At the heart of this site, a phenylalanine sat in a loop of the target beside a proline, with strand residues and an arginine close by. The target was an Ecp2 effector protein domain-containing protein from Clonostachys, possibly just one domain of it, and the binder was a helical minibinder of 73 residues.

Target sequence: MRFGLASLSLALLTGLDPVVTAAPVGTSTNVDLFTRGQIPADIGTTACKYYSDVPFVWTYEARIREPFMTVDGLCPKLEEKGKAVNLNCGLLIVKECKHDINDPQVKKWKFEVRAQCTGAMVAKAIKAATGQKSVSCDIVYDKNKWP

Starting binder: QRQRIAELERQIEEAIAASPNPEEAARWFRRMREFFRELGLSDEEVAQDLEMFLRFLRQGGRAEQFDAFVRAQ

Co-folded model of the target and the binder:
Amino acid sequence: MRFGLASLSLALLTGLDPVVTAAPVGTSTNVDLFTRGQIPADIGTTACKYYSDVPFVWTYEARIREPFMTVDGLCPKLEEKGKAVNLNCGLLIVKECKHDINDPQVKKWKFEVRAQCTGAMVAKAIKAATGQKSVSCDIVYDKNKWP
Amino acid sequence: QRQRIAELERQIEEAIAASPNPEEAARWFRRMREFFRELGLSDEEVAQDLEMFLRFLRQGGRAEQFDAFVRAQ
């Protein structure tokens, strides 16, 4: 009687590890609204976008090409002009106000604000702070849904 | 203003339960309360925003109506 002891090679060198995401179930409120190609190229121009993941809480992000001021000058001026346009635009949670990492002429301004601060008011604040002639803020429709 | 806020919150909970998507509306309410705290809103400001949210919920409270509702305010 033949006993073939076939030793099975251990072919279990790689289990597909499940991707264990420790991320909270809730979505991050730190949505980046801009790709590299959406940064304004021309001096004295601004790209401004906003969205809401919660009714009545707006998140704004602006990329402001302003070569003559640093963030130390521009960021306080943006907040001052926001308050001057409307008091609700002075009640901000500023997430970022910094030079763009790839182009220091571009400033990133990202904040949360009450819905009473409208896109037209934010645009007016940017114009007042920079002297730029034409600024508008565009809503970004979240294709997944409103929050 | 605390009694007004407590009453608004009770009415909001009722409106959430009657909404098309109670779980989503409850998430909105929790996030709004966190936002109010982070901003340090006064009780009057909180009450104003809660009244607006209650109106939104009573008008249907659907996510696709949100932008139109805000523009009408």

All structures here were computed, and every gain or loss in binding is a prediction that was not measured.

That phenylalanine, the target's F56, began in contact with binder helices 2, 3 and 4, while the target's R114 formed salt bridges with helix 3. Each round edited the binder's baseline, meaning the best design so far. The binder had an F56 of its own, so the two are distinguished throughout.

## Round 1

The edits were E to R at position 45 and F to D at position 56. E45 had formed a salt bridge with target R114, and the binder's F56 had rested against target P55 and F56.

Together they were predicted to diminish binding sharply. No reliable pose emerged, so the new contacts were unknown. Arginine facing arginine and a carboxylate on a nonpolar patch were both plausible liabilities.

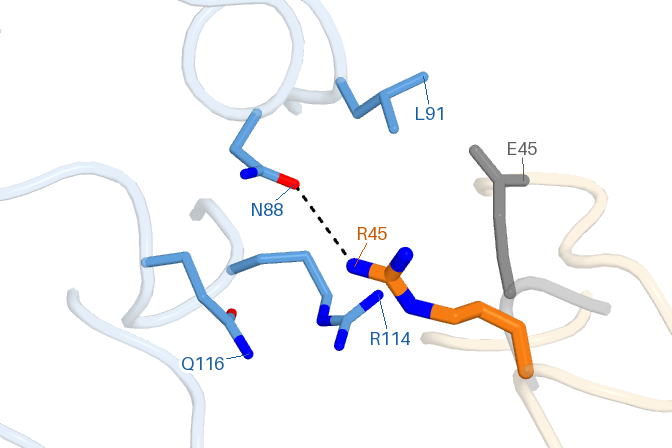
E to R at position 45 near target L91, R114 and Q116, with the old side chain gray, the new one orange and target residues blue. Dashes in these pictures mark polar contacts in a single prediction; a bond that most other predictions lack is treated as absent in the text.

## Round 2

Three edits introduced tryptophan: E to W at position 38, L to W at position 39 and V to W at position 70. On the target, E38 had touched I93, L39 had touched L91 through I93 plus R114, and V70 had touched F56.

The modelled interface deteriorated. W38 kept I93, W39 hydrogen-bonded to the target's L91 backbone, and W70 reached target W58, A115 and Q116. However, the pose shifted, binder R31 lost its salt bridge to target E112, and binder F35 left V113 and R114. The added bulk may have displaced useful contacts.

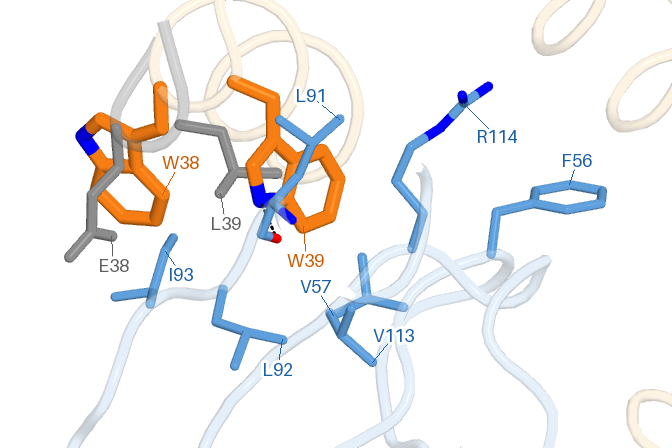
L to W at position 39 and E to W at position 38, near target L91, I93 and R114.

## Round 3

This round combined R to Y at position 27 with F to L at position 35, both in helix 2. R27 had no lasting target contact, whereas F35 lay against target V57, I93 and E112 through R114.

Predicted binding was essentially unchanged, and the baseline stayed. Y27 found no steady partner, and L35 touched only target V54 and V57. In the shifted pose, binder M32 gained target P55 and binder L39 gained V113, perhaps offsetting the lost ring.

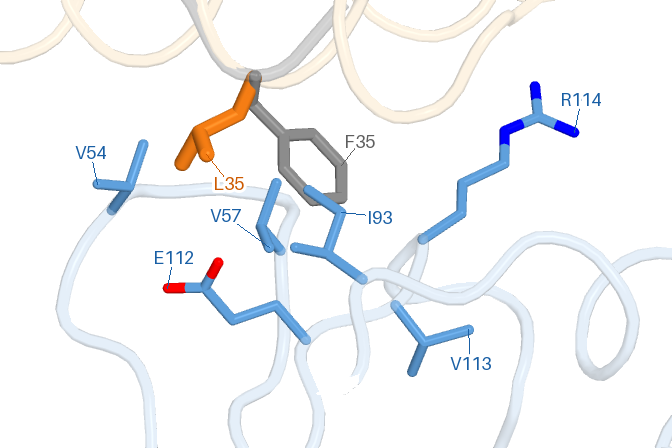
F to L at position 35, with target V54, V57, I93 and E112 through R114.

## Round 4

The only edit was A to L at position 63, in helix 4, where alanine had touched target W146.

This was predicted to boost binding, and L63 entered the baseline. The leucine lay against target D53 and P55, so its longer nonpolar side chain probably covered loop surface beyond alanine's reach.

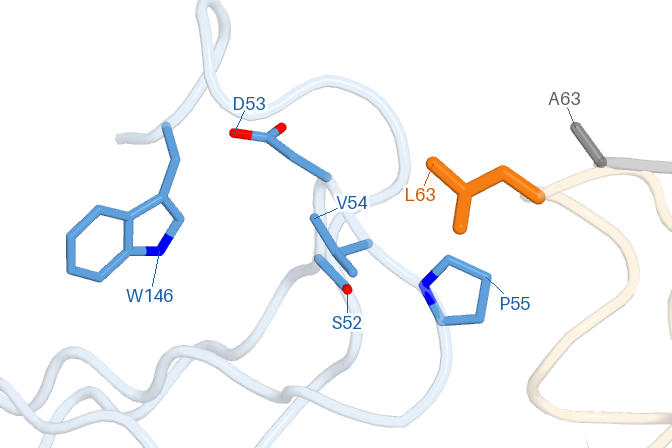
A to L at position 63, near target D53, P55 and W146.

## Round 5

In the loop between helices 2 and 3, the edit was L to W at position 41. The leucine had leaned on target R114.

The variant was a much poorer predicted binder. W41 still touched R114, and binder Q48 and R71 gained hydrogen bonds to target R114 and Y50, respectively. These contacts did not explain the loss, though a bulky ring may have been awkward in this loop.

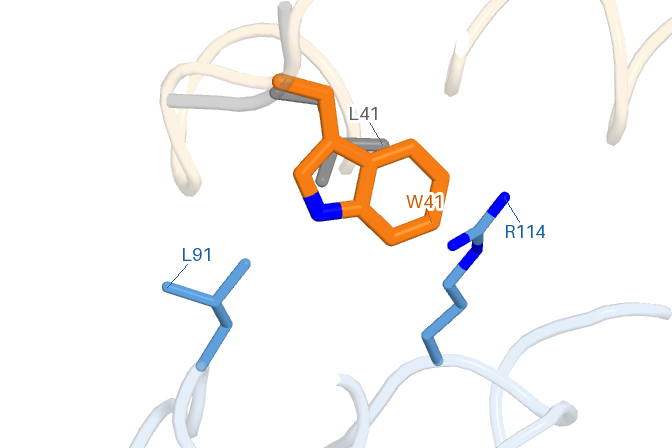
L to W at position 41, beside target L91 and R114.

## Round 6

R to H at position 27 came with F to V at position 53. R27 had grazed target D53 and V54, while F53, in helix 3, had contacted target P55 and F56.

The pair was expected to hurt. H27 had no steady contact, V53 kept only target F56, and the binder's F56 lost P55. Thinner coverage of the target loop was a likely cause, although neither edit was tested alone.

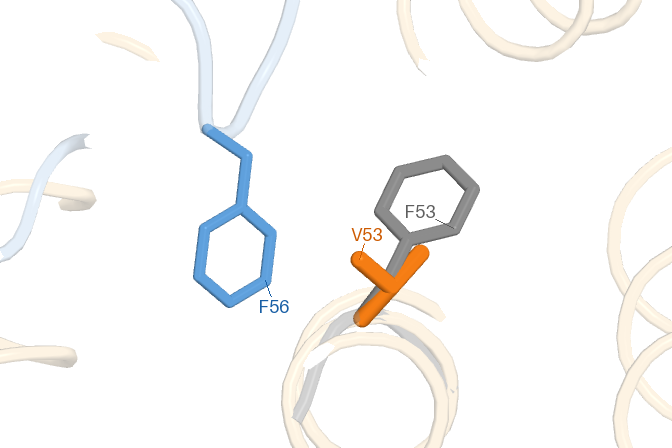
F to V at position 53 beside target F56, with the old binder laid onto the new pose.

## Round 7

The edits were E to S at position 45, F to R at position 53 and D to E at position 67. Their former target partners were R114 for E45, P55 and F56 for F53, and W58 and I139 for D67.

The combination was predicted to destabilize the complex severely, and the binder's placement became too uncertain to read. A charge beside the target's F56 ring was one suspect among the three changes.

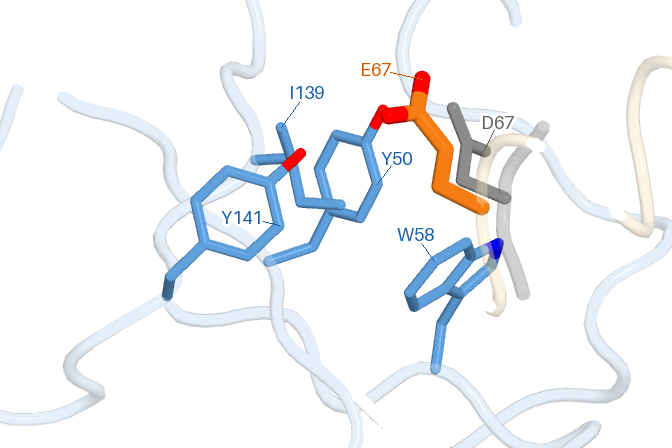
D to E at position 67, with target Y50, W58, I139 and Y141.

## Round 8

F to Y at position 66 added a hydroxyl to a helix 4 ring that had nestled against target P55, F56, W58 and A115.

Binding was predicted to diminish. Y66 hydrogen-bonded to the backbone of target F56 and touched W146, but gave up W58 and A115. The new bond apparently did not repay the lost packing and the cost of taking a hydroxyl out of water.

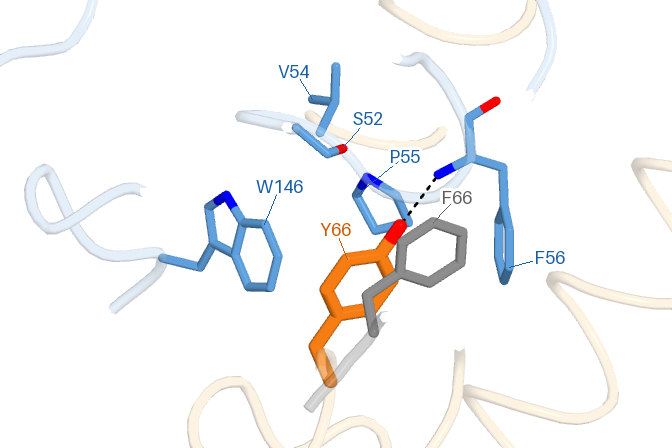
F to Y at position 66 near target P55, F56 and W146, with the old binder laid onto the new pose.

## Round 9

Next came F to K at position 56 of the binder, whose ring had been touching target P55.

The modelled interface deteriorated greatly. K56 made no lasting target contact, and binder F66 lost target W58. The ring had probably both covered the proline and supported neighbouring binder side chains, tasks poorly suited to a flexible, charged lysine.

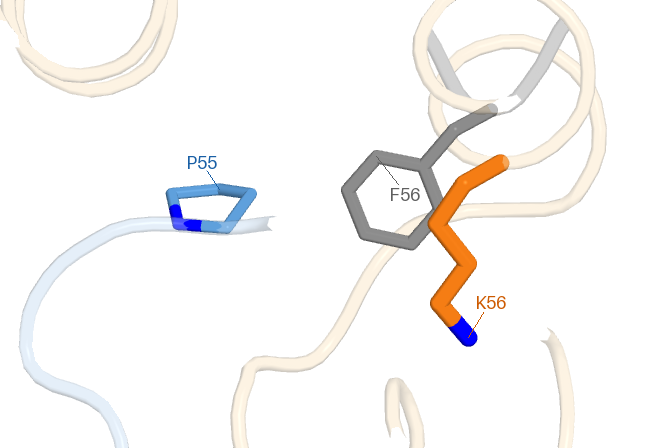
F to K at position 56 of the binder, beside target P55.

## Round 10

E to L at position 45 was paired with Q to N at position 65. E45 had lain along target R114 and formed a salt bridge with it, while Q65 had no regular target partner.

The result was a better predicted binder, and both edits were carried forward. L45 stayed against R114, and N65 remained off the interface. Leucine may have suited the nonpolar part of the arginine, with binder D49 available to balance the charge, but its contribution was not isolated.

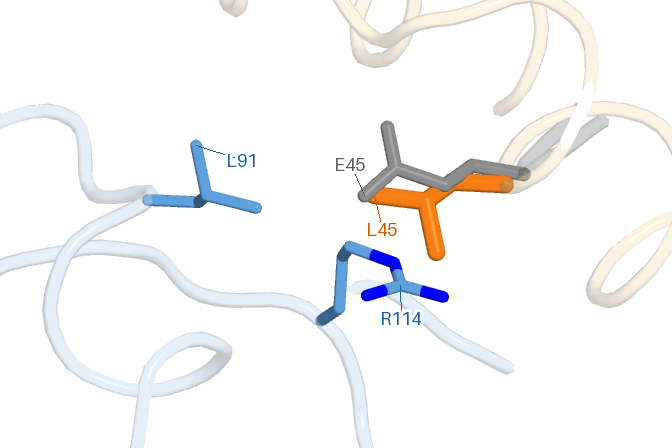
E to L at position 45, near target L91 and R114.

## Round 11

This round made F to L at position 53 and D to N at position 67. F53 had touched target F56, and D67 had touched target I139.

A large drop in binding was predicted. L53 retained target F56, while N67 hydrogen-bonded to target S52 and the backbone of V54, F56 and V57. Meanwhile binder W28, L45 and F56 lost target V54, R114 and P55, respectively. The new polar contacts seemingly could not replace that packing.

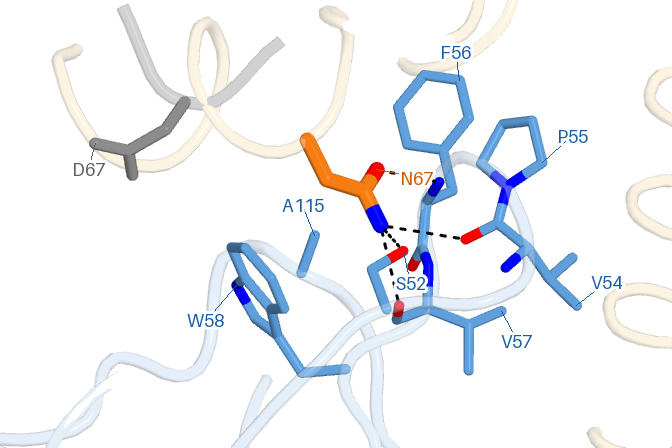
D to N at position 67 near target S52 and V54 through W58, with the old binder laid onto the new pose.

## Round 12

Two earlier edits were combined: F to L at position 35 and F to K at position 56. F35 had spanned target V57, I93 and E112 through R114, and the binder's F56 had touched P55.

The modelled complex was destabilized. L35 again retreated to target V54 and V57, and K56 again lacked a steady partner. Given rounds 3 and 9, lysine was the likelier cause.

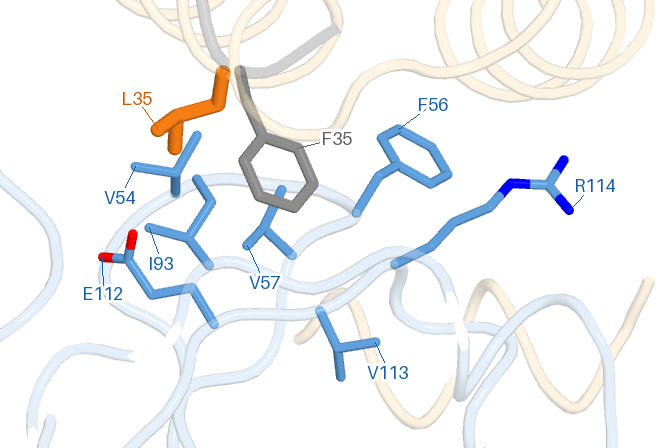
F to L at position 35, near target V54, V57, I93 and E112.

## Round 13

The edits were L to Y at position 39, D to L at position 49 and F to H at position 69. L39 had covered target L91 through I93, and F69 had touched target F56. D49 had a salt bridge to target R114 and a hydrogen bond to Q116.

These changes were expected to hurt badly. In a shifted pose, Y39 met target I93 and K95, L49 met target F56 and V57, and H69 only brushed that F56. Leaving R114 without an acidic partner may have been costly, as may the weaker contact at position 69.

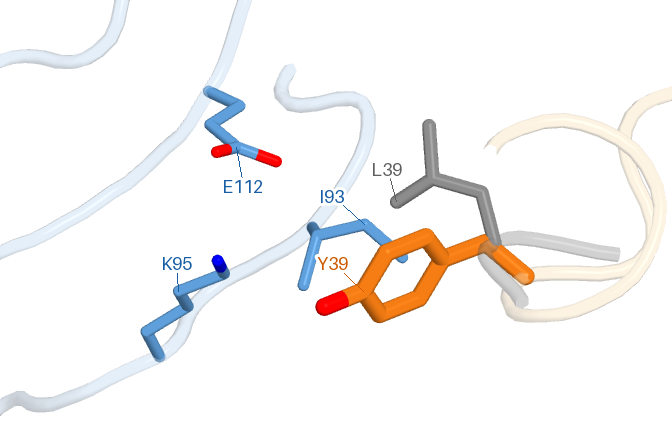
L to Y at position 39 near target I93, K95 and E112, with the old binder laid onto the new pose.

## Round 14

F to W at position 35 came with L to N at position 39 and L to G at position 41. On the target, F35 had touched V57, I93 and E112 through R114, L39 had touched L91 through I93, and L41 had touched R114.

The modelled interface improved, and all three edits joined the baseline. W35 covered target V54, V57, I93, E112 and V113 and hydrogen-bonded to E112. N39 kept I93, and G41 skimmed L91. As the pose shifted, binder W28 gained target W146, M52 gained Q116, and Q48 hydrogen-bonded to R114. The smaller neighbours may have made room for tryptophan, which offers both a broad face and a hydrogen-bond donor, but the credit belonged to the set.

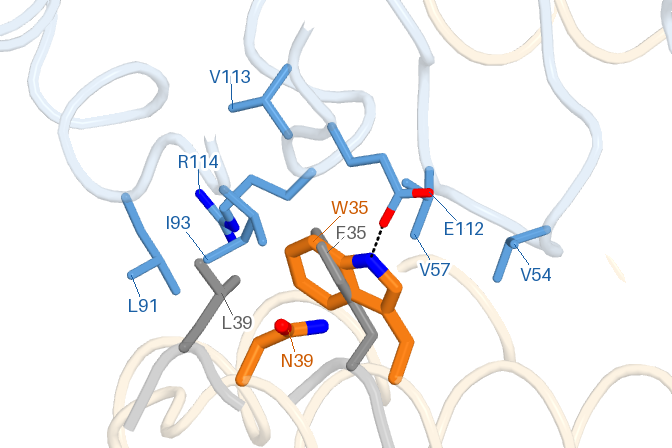
F to W at position 35 and L to N at position 39, near target V54, V57, I93 and E112.

## Round 15

The edits were W to T at position 28 and L to D at position 63. W28 had contacted target P55 and W146, and L63 now lay along target N144 through W146.

The design was a far poorer predicted binder. T28 kept only P55, D63 had no steady contact, and binder F56 and F66 both lost W146. A nonpolar cluster around that target tryptophan had probably come apart.

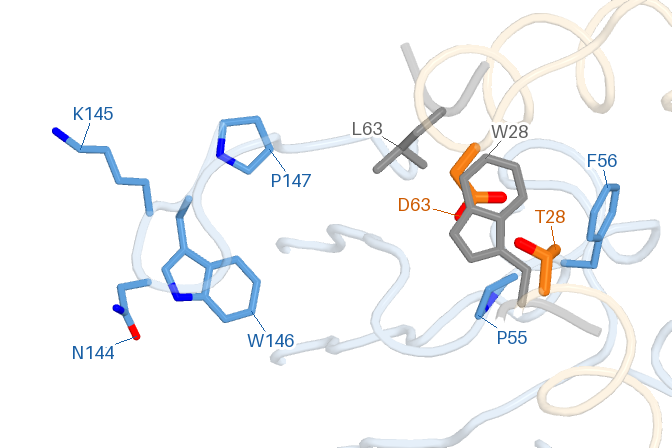
W to T at position 28 and L to D at position 63, near target P55 and N144 through P147.

## Round 16

M to E at position 32 replaced a helix 2 side chain resting on target F56.

It was predicted to destabilize the complex substantially. E32 still touched that ring, but binder L63 lost target N144 and K145. Burying a carboxylate against an aromatic ring was the likely penalty.

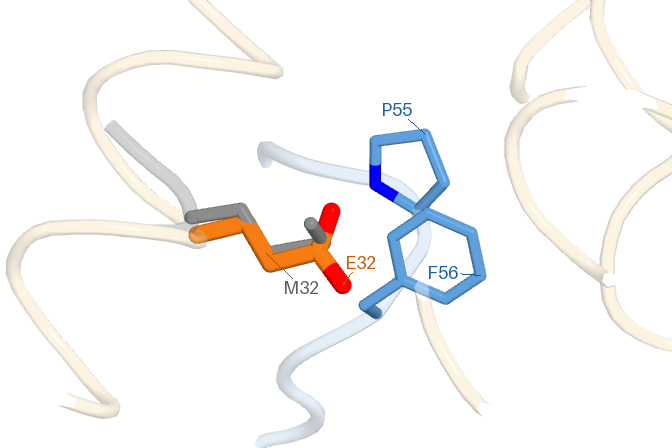
M to E at position 32, beside target P55 and F56.

## Round 17

D to E at position 49 accompanied F to I at position 53. D49 had formed a salt bridge with target R114, and F53 had touched target F56.

The modelled interface deteriorated markedly. E49 preserved the bridge and hydrogen-bonded to target Q116, and I53 still met target F56. Yet the binder's F56 lost target W146, and L63 lost N144 and K145. Altered packing in helix 3 may have loosened the neighbouring contacts.

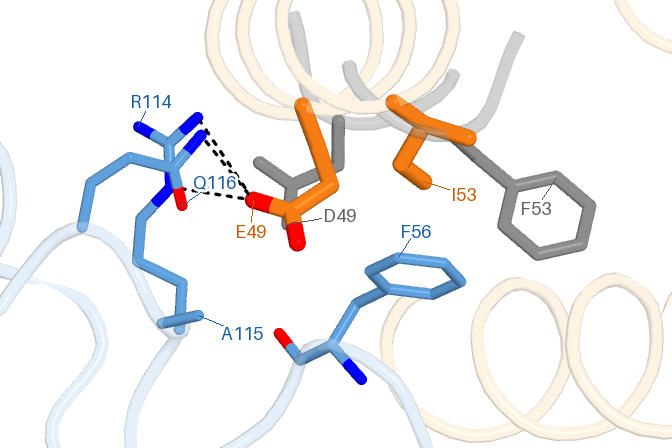
D to E at position 49 and F to I at position 53, near target F56, R114 and Q116.

## What the predictions favor

The best design came from round 14 and carried W35, N39, G41, L45, L63 and N65. It was a far better predicted binder than the start, with a confidently modelled interface.

Final binder: QRQRIAELERQIEEAIAASPNPEEAARWFRRMREWFRENGGSDELVAQDLEMFLRFLRQGGRLENFDAFVRAQ

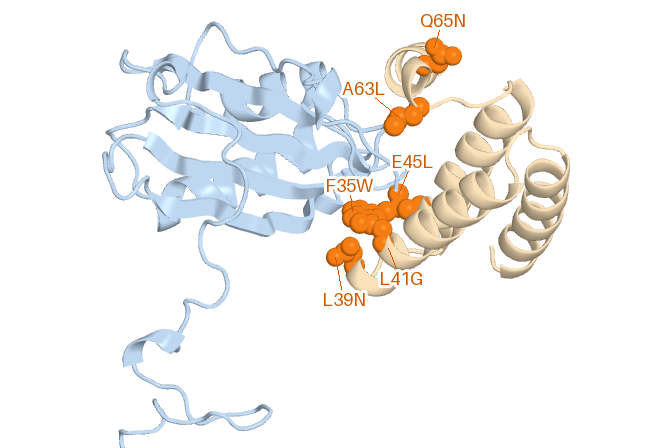
The whole final complex, with the target pale blue, the binder pale orange and side chains that differ from the start as orange spheres.

Above all, the predictions favored a nonpolar enclosure for the target's F56, built from binder M32, F53, F56, F66 and F69. Beside it, they favored binder W28 and L63 against target W146. Across target V57, I93 and E112, they favored W35 accompanied by the smaller N39 and G41. At target R114, the preferred arrangement was leucine at binder position 45 for packing, aspartate at 49 for charge and glutamine at 48 for a hydrogen bond.

The predictions argued against charge at binder positions 32 and 56, a hydroxyl on the ring at 66, and tryptophan at 41. Every design that replaced binder F53 also fared worse, though always alongside other edits. Extra hydrogen bonds were generally a poor trade when they came at the expense of nonpolar packing around the target's P55, F56 and W146.